Fitting an antibody to an ArsR family regulator

The surface this antibody covers is largely helical, with adjoining loops and a little strand, and it mixes aromatic, aliphatic and charged side chains. It belongs to an ArsR family transcriptional regulator from Halobacteriales. All structures and binding effects here are computed, and none has been measured.

Target sequence: MCCCTEQTYRDWESQLDDLTPSAKFVYTVLEYEGPLTQKTLAEETRLSQRSVRSALSDLTEAGLVEERIYPADARQRLYALDTE

Starting antibody Fv: VH: EVQLQQSGAELVKPGASVKLSCTASGFTFTSSNMHWVKQRPEQGLEWIGRILRDTGFTRYDPKFQGKATITADTSSNSAYLQVSSLTSEDTAVYYCARFVIILFALLYWGQGTSVTVSS VL: DIQMTQTTSSLSASLGDRVTISCRASQDISDRLNWYQQKPDGTVKLLIYYADKLQSGVPSRFSGSGSGTDYSLTISNLEQEDVATYFCQQSYSKLLTFGGGTKLEIK

Predicted complex (target, then binder):
Amino acid sequence: MCCCTEQTYRDWESQLDDLTPSAKFVYTVLEYEGPLTQKTLAEETRLSQRSVRSALSDLTEAGLVEERIYPADARQRLYALDTE
Amino acid sequence: EVQLQQSGAELVKPGASVKLSCTASGFTFTSSNMHWVKQRPEQGLEWIGRILRDTGFTRYDPKFQGKATITADTSSNSAYLQVSSLTSEDTAVYYCARFVIILFALLYWGQGTSVTVSS
Amino acid sequence: DIQMTQTTSSLSASLGDRVTISCRASQDISDRLNWYQQKPDGTVKLLIYYADKLQSGVPSRFSGSGSGTDYSLTISNLEQEDVATYFCQQSYSKLLTFGGGTKLEIK
């Protein structure tokens, strides 16, 4: 099962077209429920930690996601869409 | 097996506040994806709001802003709904439910807590 | 916000019938439409998600269809246990909303 049926106007998704399905899904989850830690992203998406880490790296490199300090546990980071 | 256990029925006076609880069990669960839903007698379901796991950020339907307060306690694997300044319009059954993002749906539901506001 | 309308508030049918419950959204919700069953004792469970996906453990006589703004729940071969109120709900918006419900009774 996959929720990645986002209907799109091409203008907004041209940045996303080059991303893997996992990265697109992580982006969608962050838009809907963000900010989130990598641990929570893996739990919620049921992707492996490695896949989430790779997706976040791709999204950050693309300028779509930013990393923030997680106050509750400084050893973790929160990830949010870069418009926040 | 995931289960959501809600606190028992409440009979309360107008003007008071009530705090309802919802405790998750069945595996390690956080309360941050917990949603609350209201149903007045012989009425439909109304979404109240939800709390997010990692930040504790809440979102409410505008109708409940200032009326309802959702909190969570990860150490007890519980979420709470406080309803303030009770009136007869607050007499309802209140459900907690867990949103599951891969379904974009409220998959697990508690049994509901009945709140009766009486003079 | 996104308004969800179920124009039929109650419905009476016979055992074995095929019934269809309609739901309309005030805007395109891109198939992020769920159906819930609430039994008379208050128990609520998810039946259908993503407009047409059957949740695990739900009998195959339940099905969902539709797209855009118009969605339907169909119950084939109606059984006594199907006496319930059925709610649609959209999750396209972060502000979730339910339809008003359709109460199904067996005559």

Numbering runs sequentially along each chain. Antibody residues are marked heavy or light, and all others belong to the target. Each mutant is compared with the parent sequence, the best design so far.

Problem: What does light Ser91Ala/Ser93Leu do in CDR-L3?

Solution: Predicted affinity decreases. Both serines hydrogen-bond to target Tyr32 through their backbones. The replacements keep those atoms, so any harm may come through loop shape, but the mutant has no reliable placement to inspect.

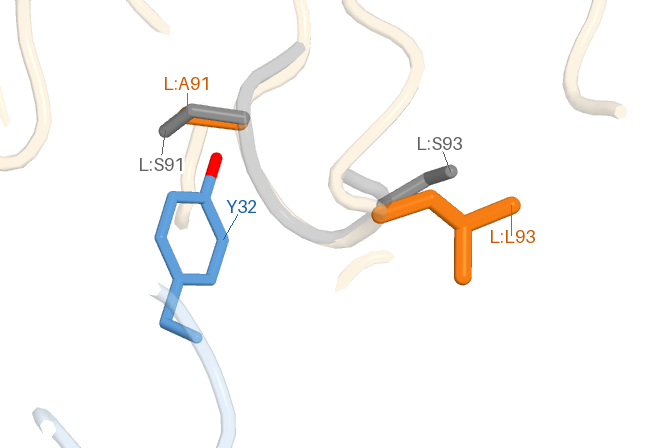
Light Ser91Ala/Ser93Leu overlaid on the parent pose near Tyr32, with old side chains gray, new ones orange and target residues blue. Each close-up shows one of several predicted models, with close polar atoms joined by dashes; the text follows the consensus of the predictions, so the two can differ.

Problem: How does heavy Phe104Ala in CDR-H3 fare?

Solution: It comes out far behind in the prediction, with no dependable pose. The phenyl ring lies against target Tyr32, and a methyl group probably cannot supply the same fit.

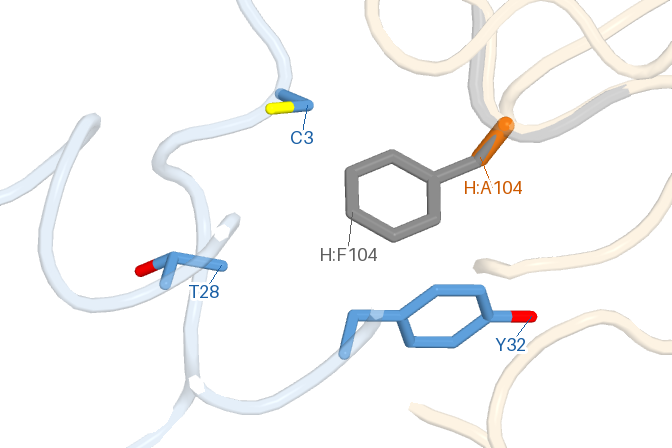
Heavy Phe104Ala overlaid on the parent pose near Thr28 and Tyr32.

Problem: What follows from heavy Leu52Asn/Ile101Arg?

Solution: The modelled interaction gets much weaker, and the pose is uncertain. In the parent, heavy Leu52 touches Glu33, while heavy Ile101 nestles among Val29, Tyr32, Glu33 and Glu44. Despite the nearby acids, these sites may prefer nonpolar shapes, though neither replacement is tested alone.

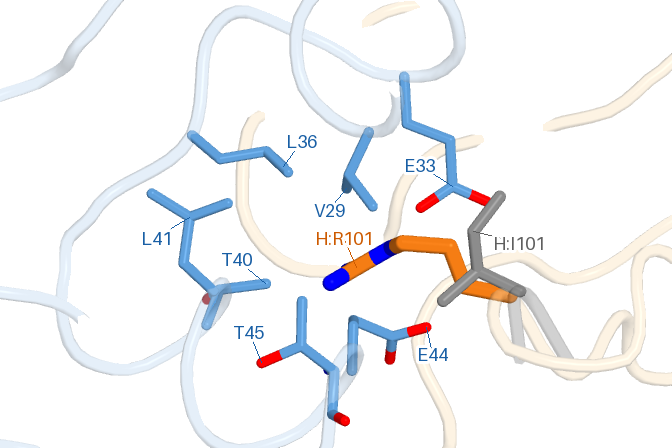
Heavy Ile101Arg overlaid on the parent pose near Val29, Glu33 and Glu44.

Problem: What about heavy Phe99Tyr with light Arg32His/Ser93Met?

Solution: The predicted effect is strongly negative. All three original residues meet target Tyr32: heavy Phe99 by packing, light Arg32 glancingly and light Ser93 through its backbone. Without a trustworthy pose, the cause stays open.

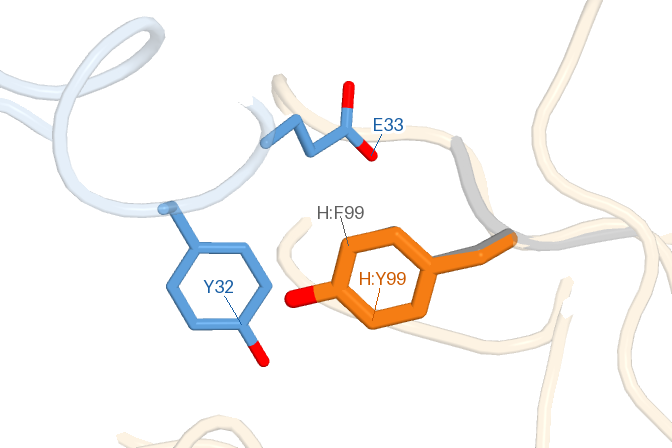
Heavy Phe99Tyr overlaid on the parent pose near Tyr32 and Glu33.

Problem: How does heavy Phe104Tyr with light Ser91Asp/Ser93Ala compare?

Solution: Predicted affinity decreases sharply, and the docking is unreliable. Each position contacts target Tyr32 in the parent. An added hydroxyl or charge may be hard to accommodate there, but the effects cannot be separated.

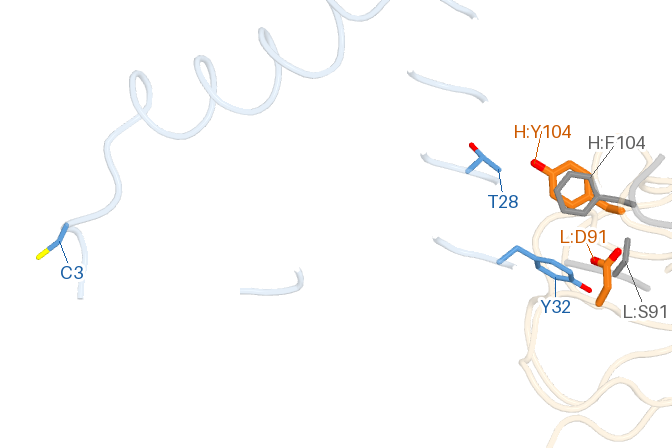
Heavy Phe104Tyr and light Ser91Asp near Thr28 and Tyr32.

Problem: What does heavy Arg53Thr do in CDR-H2?

Solution: The prediction is essentially unchanged. Arginine touches Thr40 and forms a salt bridge with Glu43, but also sits near the like-charged Lys39. Threonine gives up all of this, while heavy Ser31 reaches Thr40 and heavy Arg50 engages Glu33. Gains and losses may cancel, and the parent stays.

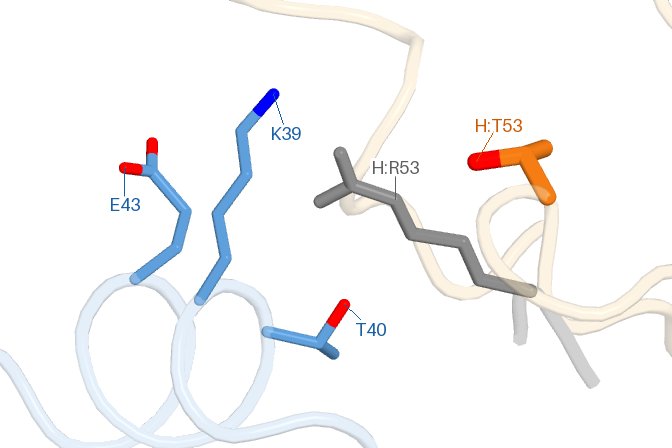
Heavy Arg53Thr near Lys39, Thr40 and Glu43.

Problem: What happens with heavy Val100Asn/Phe104Val?

Solution: The mutant falls far behind in the prediction and cannot be placed with confidence. Heavy Val100 only grazes Arg46, so losing the ring against Tyr32 is the likelier cause, in line with the alanine mutant.

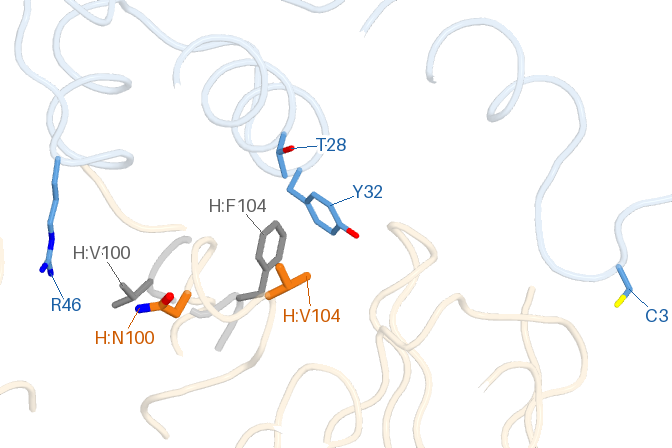
Heavy Val100Asn/Phe104Val near Tyr32 and Arg46.

Problem: How does heavy Asp54Ser with light Tyr50Glu/Ser93Thr fare?

Solution: The modelled interaction gets weaker, with an unresolved pose. Heavy Asp54 sits against Leu36 and hydrogen-bonds to Thr37, Thr40 and Tyr70, a network that the shorter serine may not sustain. Light Tyr50 has no lasting contact, but light Ser93 bonds to Tyr32, so the cause may be shared.

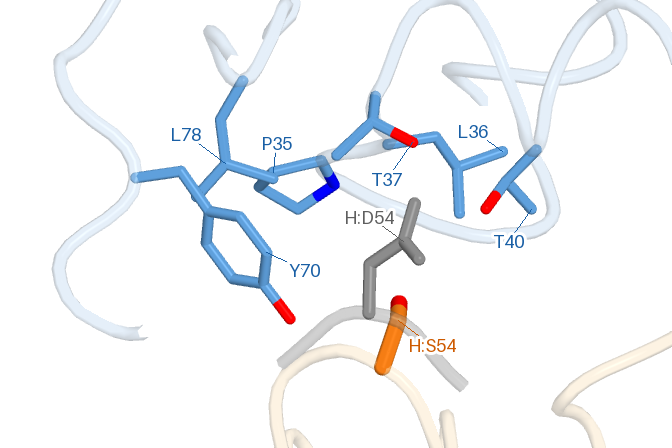
Heavy Asp54Ser near Leu36, Thr37, Thr40 and Tyr70.

Problem: What comes of heavy Ile101Val with light Tyr50Arg/Leu96Arg?

Solution: Predicted affinity drops steeply, and no convincing pose emerges. Valine trims the side chain lying between Val29 and Tyr32, and one new arginine replaces light Leu96, which brushes Tyr32. Either a gap or a misplaced charge could be responsible.

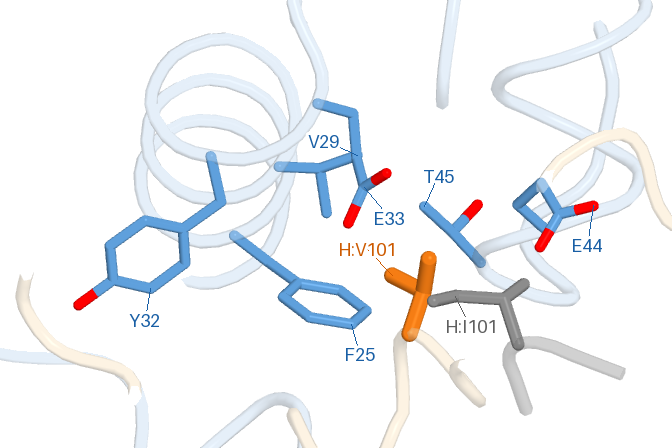
Heavy Ile101Val near Val29, Tyr32, Glu33 and Glu44.

Problem: What does heavy Thr55Ile do in CDR-H2?

Solution: It comes out ahead in the prediction. Threonine touches Leu78, whereas isoleucine rests against Tyr70, whose ring plausibly suits a larger nonpolar neighbour. Heavy Arg50 also gains a salt bridge and hydrogen bond with Glu33, and heavy Arg59 bonds to the Tyr32 backbone. This mutant becomes the parent sequence.

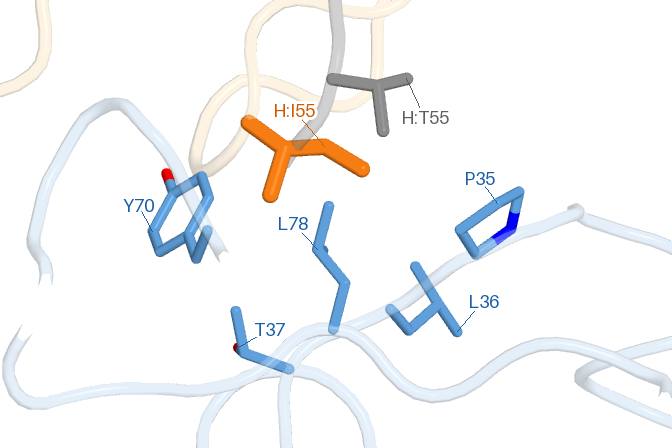
Heavy Thr55Ile near Leu36, Tyr70 and Leu78.

Problem: What is the effect of heavy Leu52Asn/Ile102Tyr/Phe104Leu?

Solution: The modelled interaction gets far weaker, leaving the pose in doubt. The original side chains contact Glu33, the Phe25/Thr45/Arg46 patch and Tyr32, respectively. Losing heavy Phe104 is again a suspect, though the polar asparagine or bulky tyrosine may contribute.

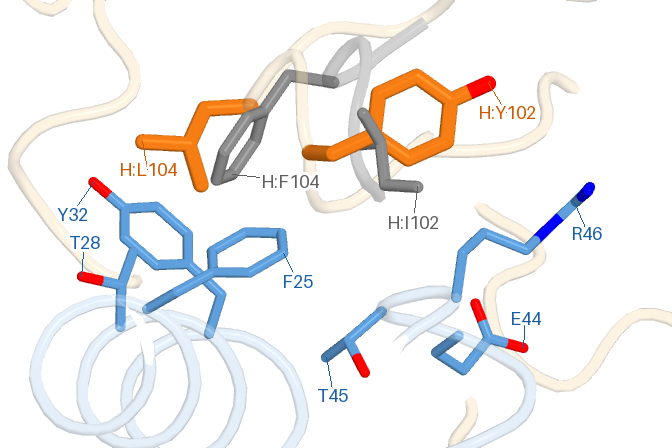
Heavy Ile102Tyr/Phe104Leu near Phe25, Tyr32, Thr45 and Arg46.

Problem: How does heavy Leu52Ile/Val100Glu compare?

Solution: Predicted affinity increases. Isoleucine keeps the Glu33 contact and adds Leu36. Glutamate forms a salt bridge with Arg46, where valine had no persistent partner, although heavy Arg98 now lies near that same positive charge. Packing and charge pairing may both help, and both replacements enter the parent sequence.

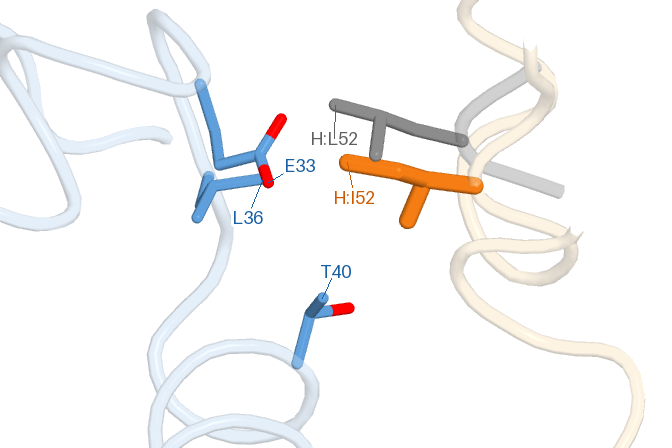
Heavy Leu52Ile near Glu33, Leu36 and Thr40.

Problem: What does heavy Arg50Thr do in CDR-H2?

Solution: The predicted effect is large and negative. Arginine bonds to both the carboxylate and the backbone of Glu33, and the short, neutral threonine reaches neither. Heavy Asp54 recovers contacts with Thr37 and Thr40, apparently without compensating.

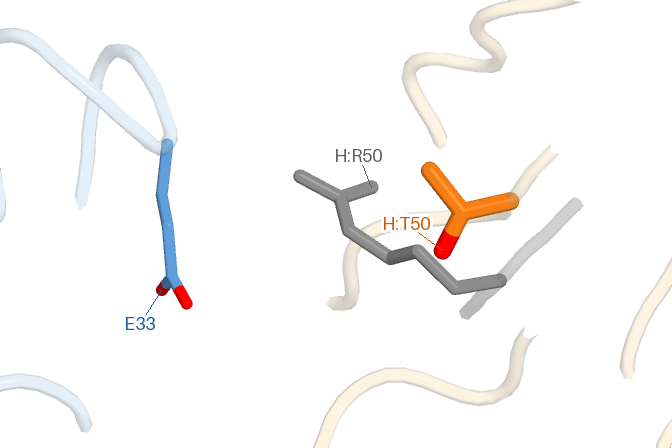
Heavy Arg50Thr near Glu33.

Problem: What follows from heavy Phe29Trp/Arg50Lys/Arg98Glu?

Solution: This mutant comes out behind in the prediction. Tryptophan touches Glu43 as phenylalanine does. Lysine keeps the bond to the Glu33 backbone but loses the salt bridge. Heavy Glu98 escapes the repulsion from Arg46 yet forfeits the bridge to Glu44, and heavy Asn33 loses its bond there too. These losses seem to outweigh new packing by heavy Ile55 and Phe57.

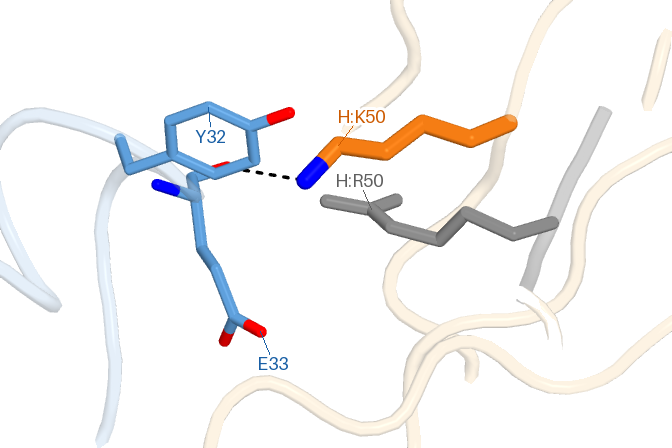
Heavy Arg50Lys near Tyr32 and Glu33.

Problem: How does heavy Phe99Ile in CDR-H3 fare?

Solution: Predicted affinity decreases greatly, with no credible pose. Isoleucine is still hydrophobic, which suggests that target Tyr32 needs the particular shape of the phenyl ring beside it.

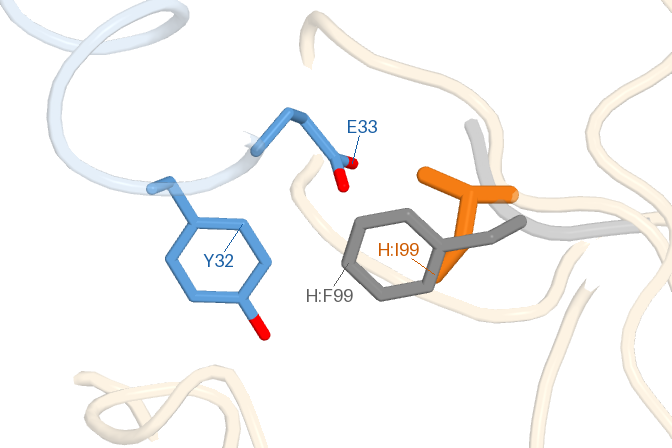
Heavy Phe99Ile overlaid on the parent pose near Tyr32 and Glu33.

Problem: What happens with heavy Phe29Tyr/Arg53Thr/Ile102Thr?

Solution: The modelled interaction gets stronger. Heavy Tyr29 keeps Glu43 and adds Arg46, while heavy Thr102 retains Phe25 but releases Thr45 and Arg46. Heavy position 53 has no stable contact before or after. Heavy Thr30 gains hydrogen bonds to Lys39 and Glu43, so a better seating of CDR-H1 may explain the gain, though no single replacement can claim it. All three are kept.

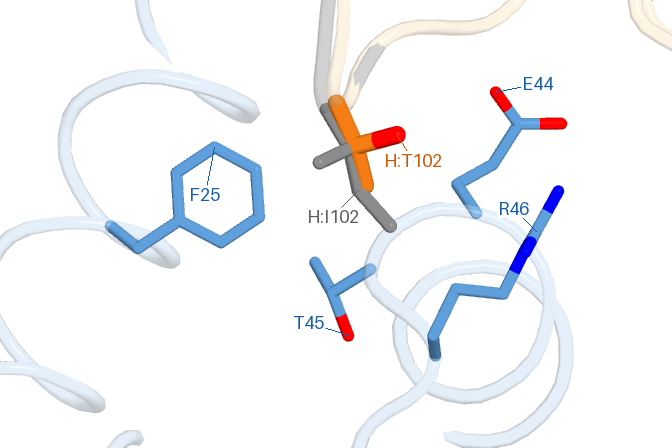
Heavy Ile102Thr near Phe25, Thr45 and Arg46.

This last mutant is the best overall, far ahead of the start in the prediction and with a confidently modelled interface. It carries heavy Phe29Tyr/Leu52Ile/Arg53Thr/Thr55Ile/Val100Glu/Ile102Thr and an unchanged light chain.

Final sequence: VH: EVQLQQSGAELVKPGASVKLSCTASGFTYTSSNMHWVKQRPEQGLEWIGRIITDIGFTRYDPKFQGKATITADTSSNSAYLQVSSLTSEDTAVYYCARFEITLFALLYWGQGTSVTVSS VL: DIQMTQTTSSLSASLGDRVTISCRASQDISDRLNWYQQKPDGTVKLLIYYADKLQSGVPSRFSGSGSGTDYSLTISNLEQEDVATYFCQQSYSKLLTFGGGTKLEIK

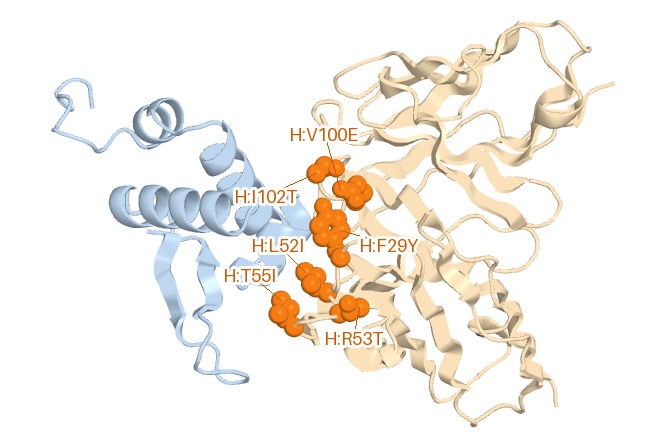
The final complex, with the target pale blue, the antibody pale orange and side chains that differ from the start as orange spheres.

The predictions favor a binder that surrounds target Tyr32, using phenyl rings at heavy 99 and 104, isoleucine at heavy 101 and backbone hydrogen bonds from light Ser91 and Ser93. They also favor a long, positive arginine at heavy 50 for Glu33 and a nonpolar isoleucine at heavy 55 for Leu36 and Tyr70. With less certainty, since the changes come in groups, they support isoleucine at heavy 52, an acid at heavy 100 facing Arg46, tyrosine at heavy 29 near Glu43, and keeping heavy Asp54 beside Lys39 and Thr40. Heavy 53 and 102 can accept a small threonine. The clearest things to avoid are removing either phenyl ring beside Tyr32 and shortening the arginine that reaches Glu33.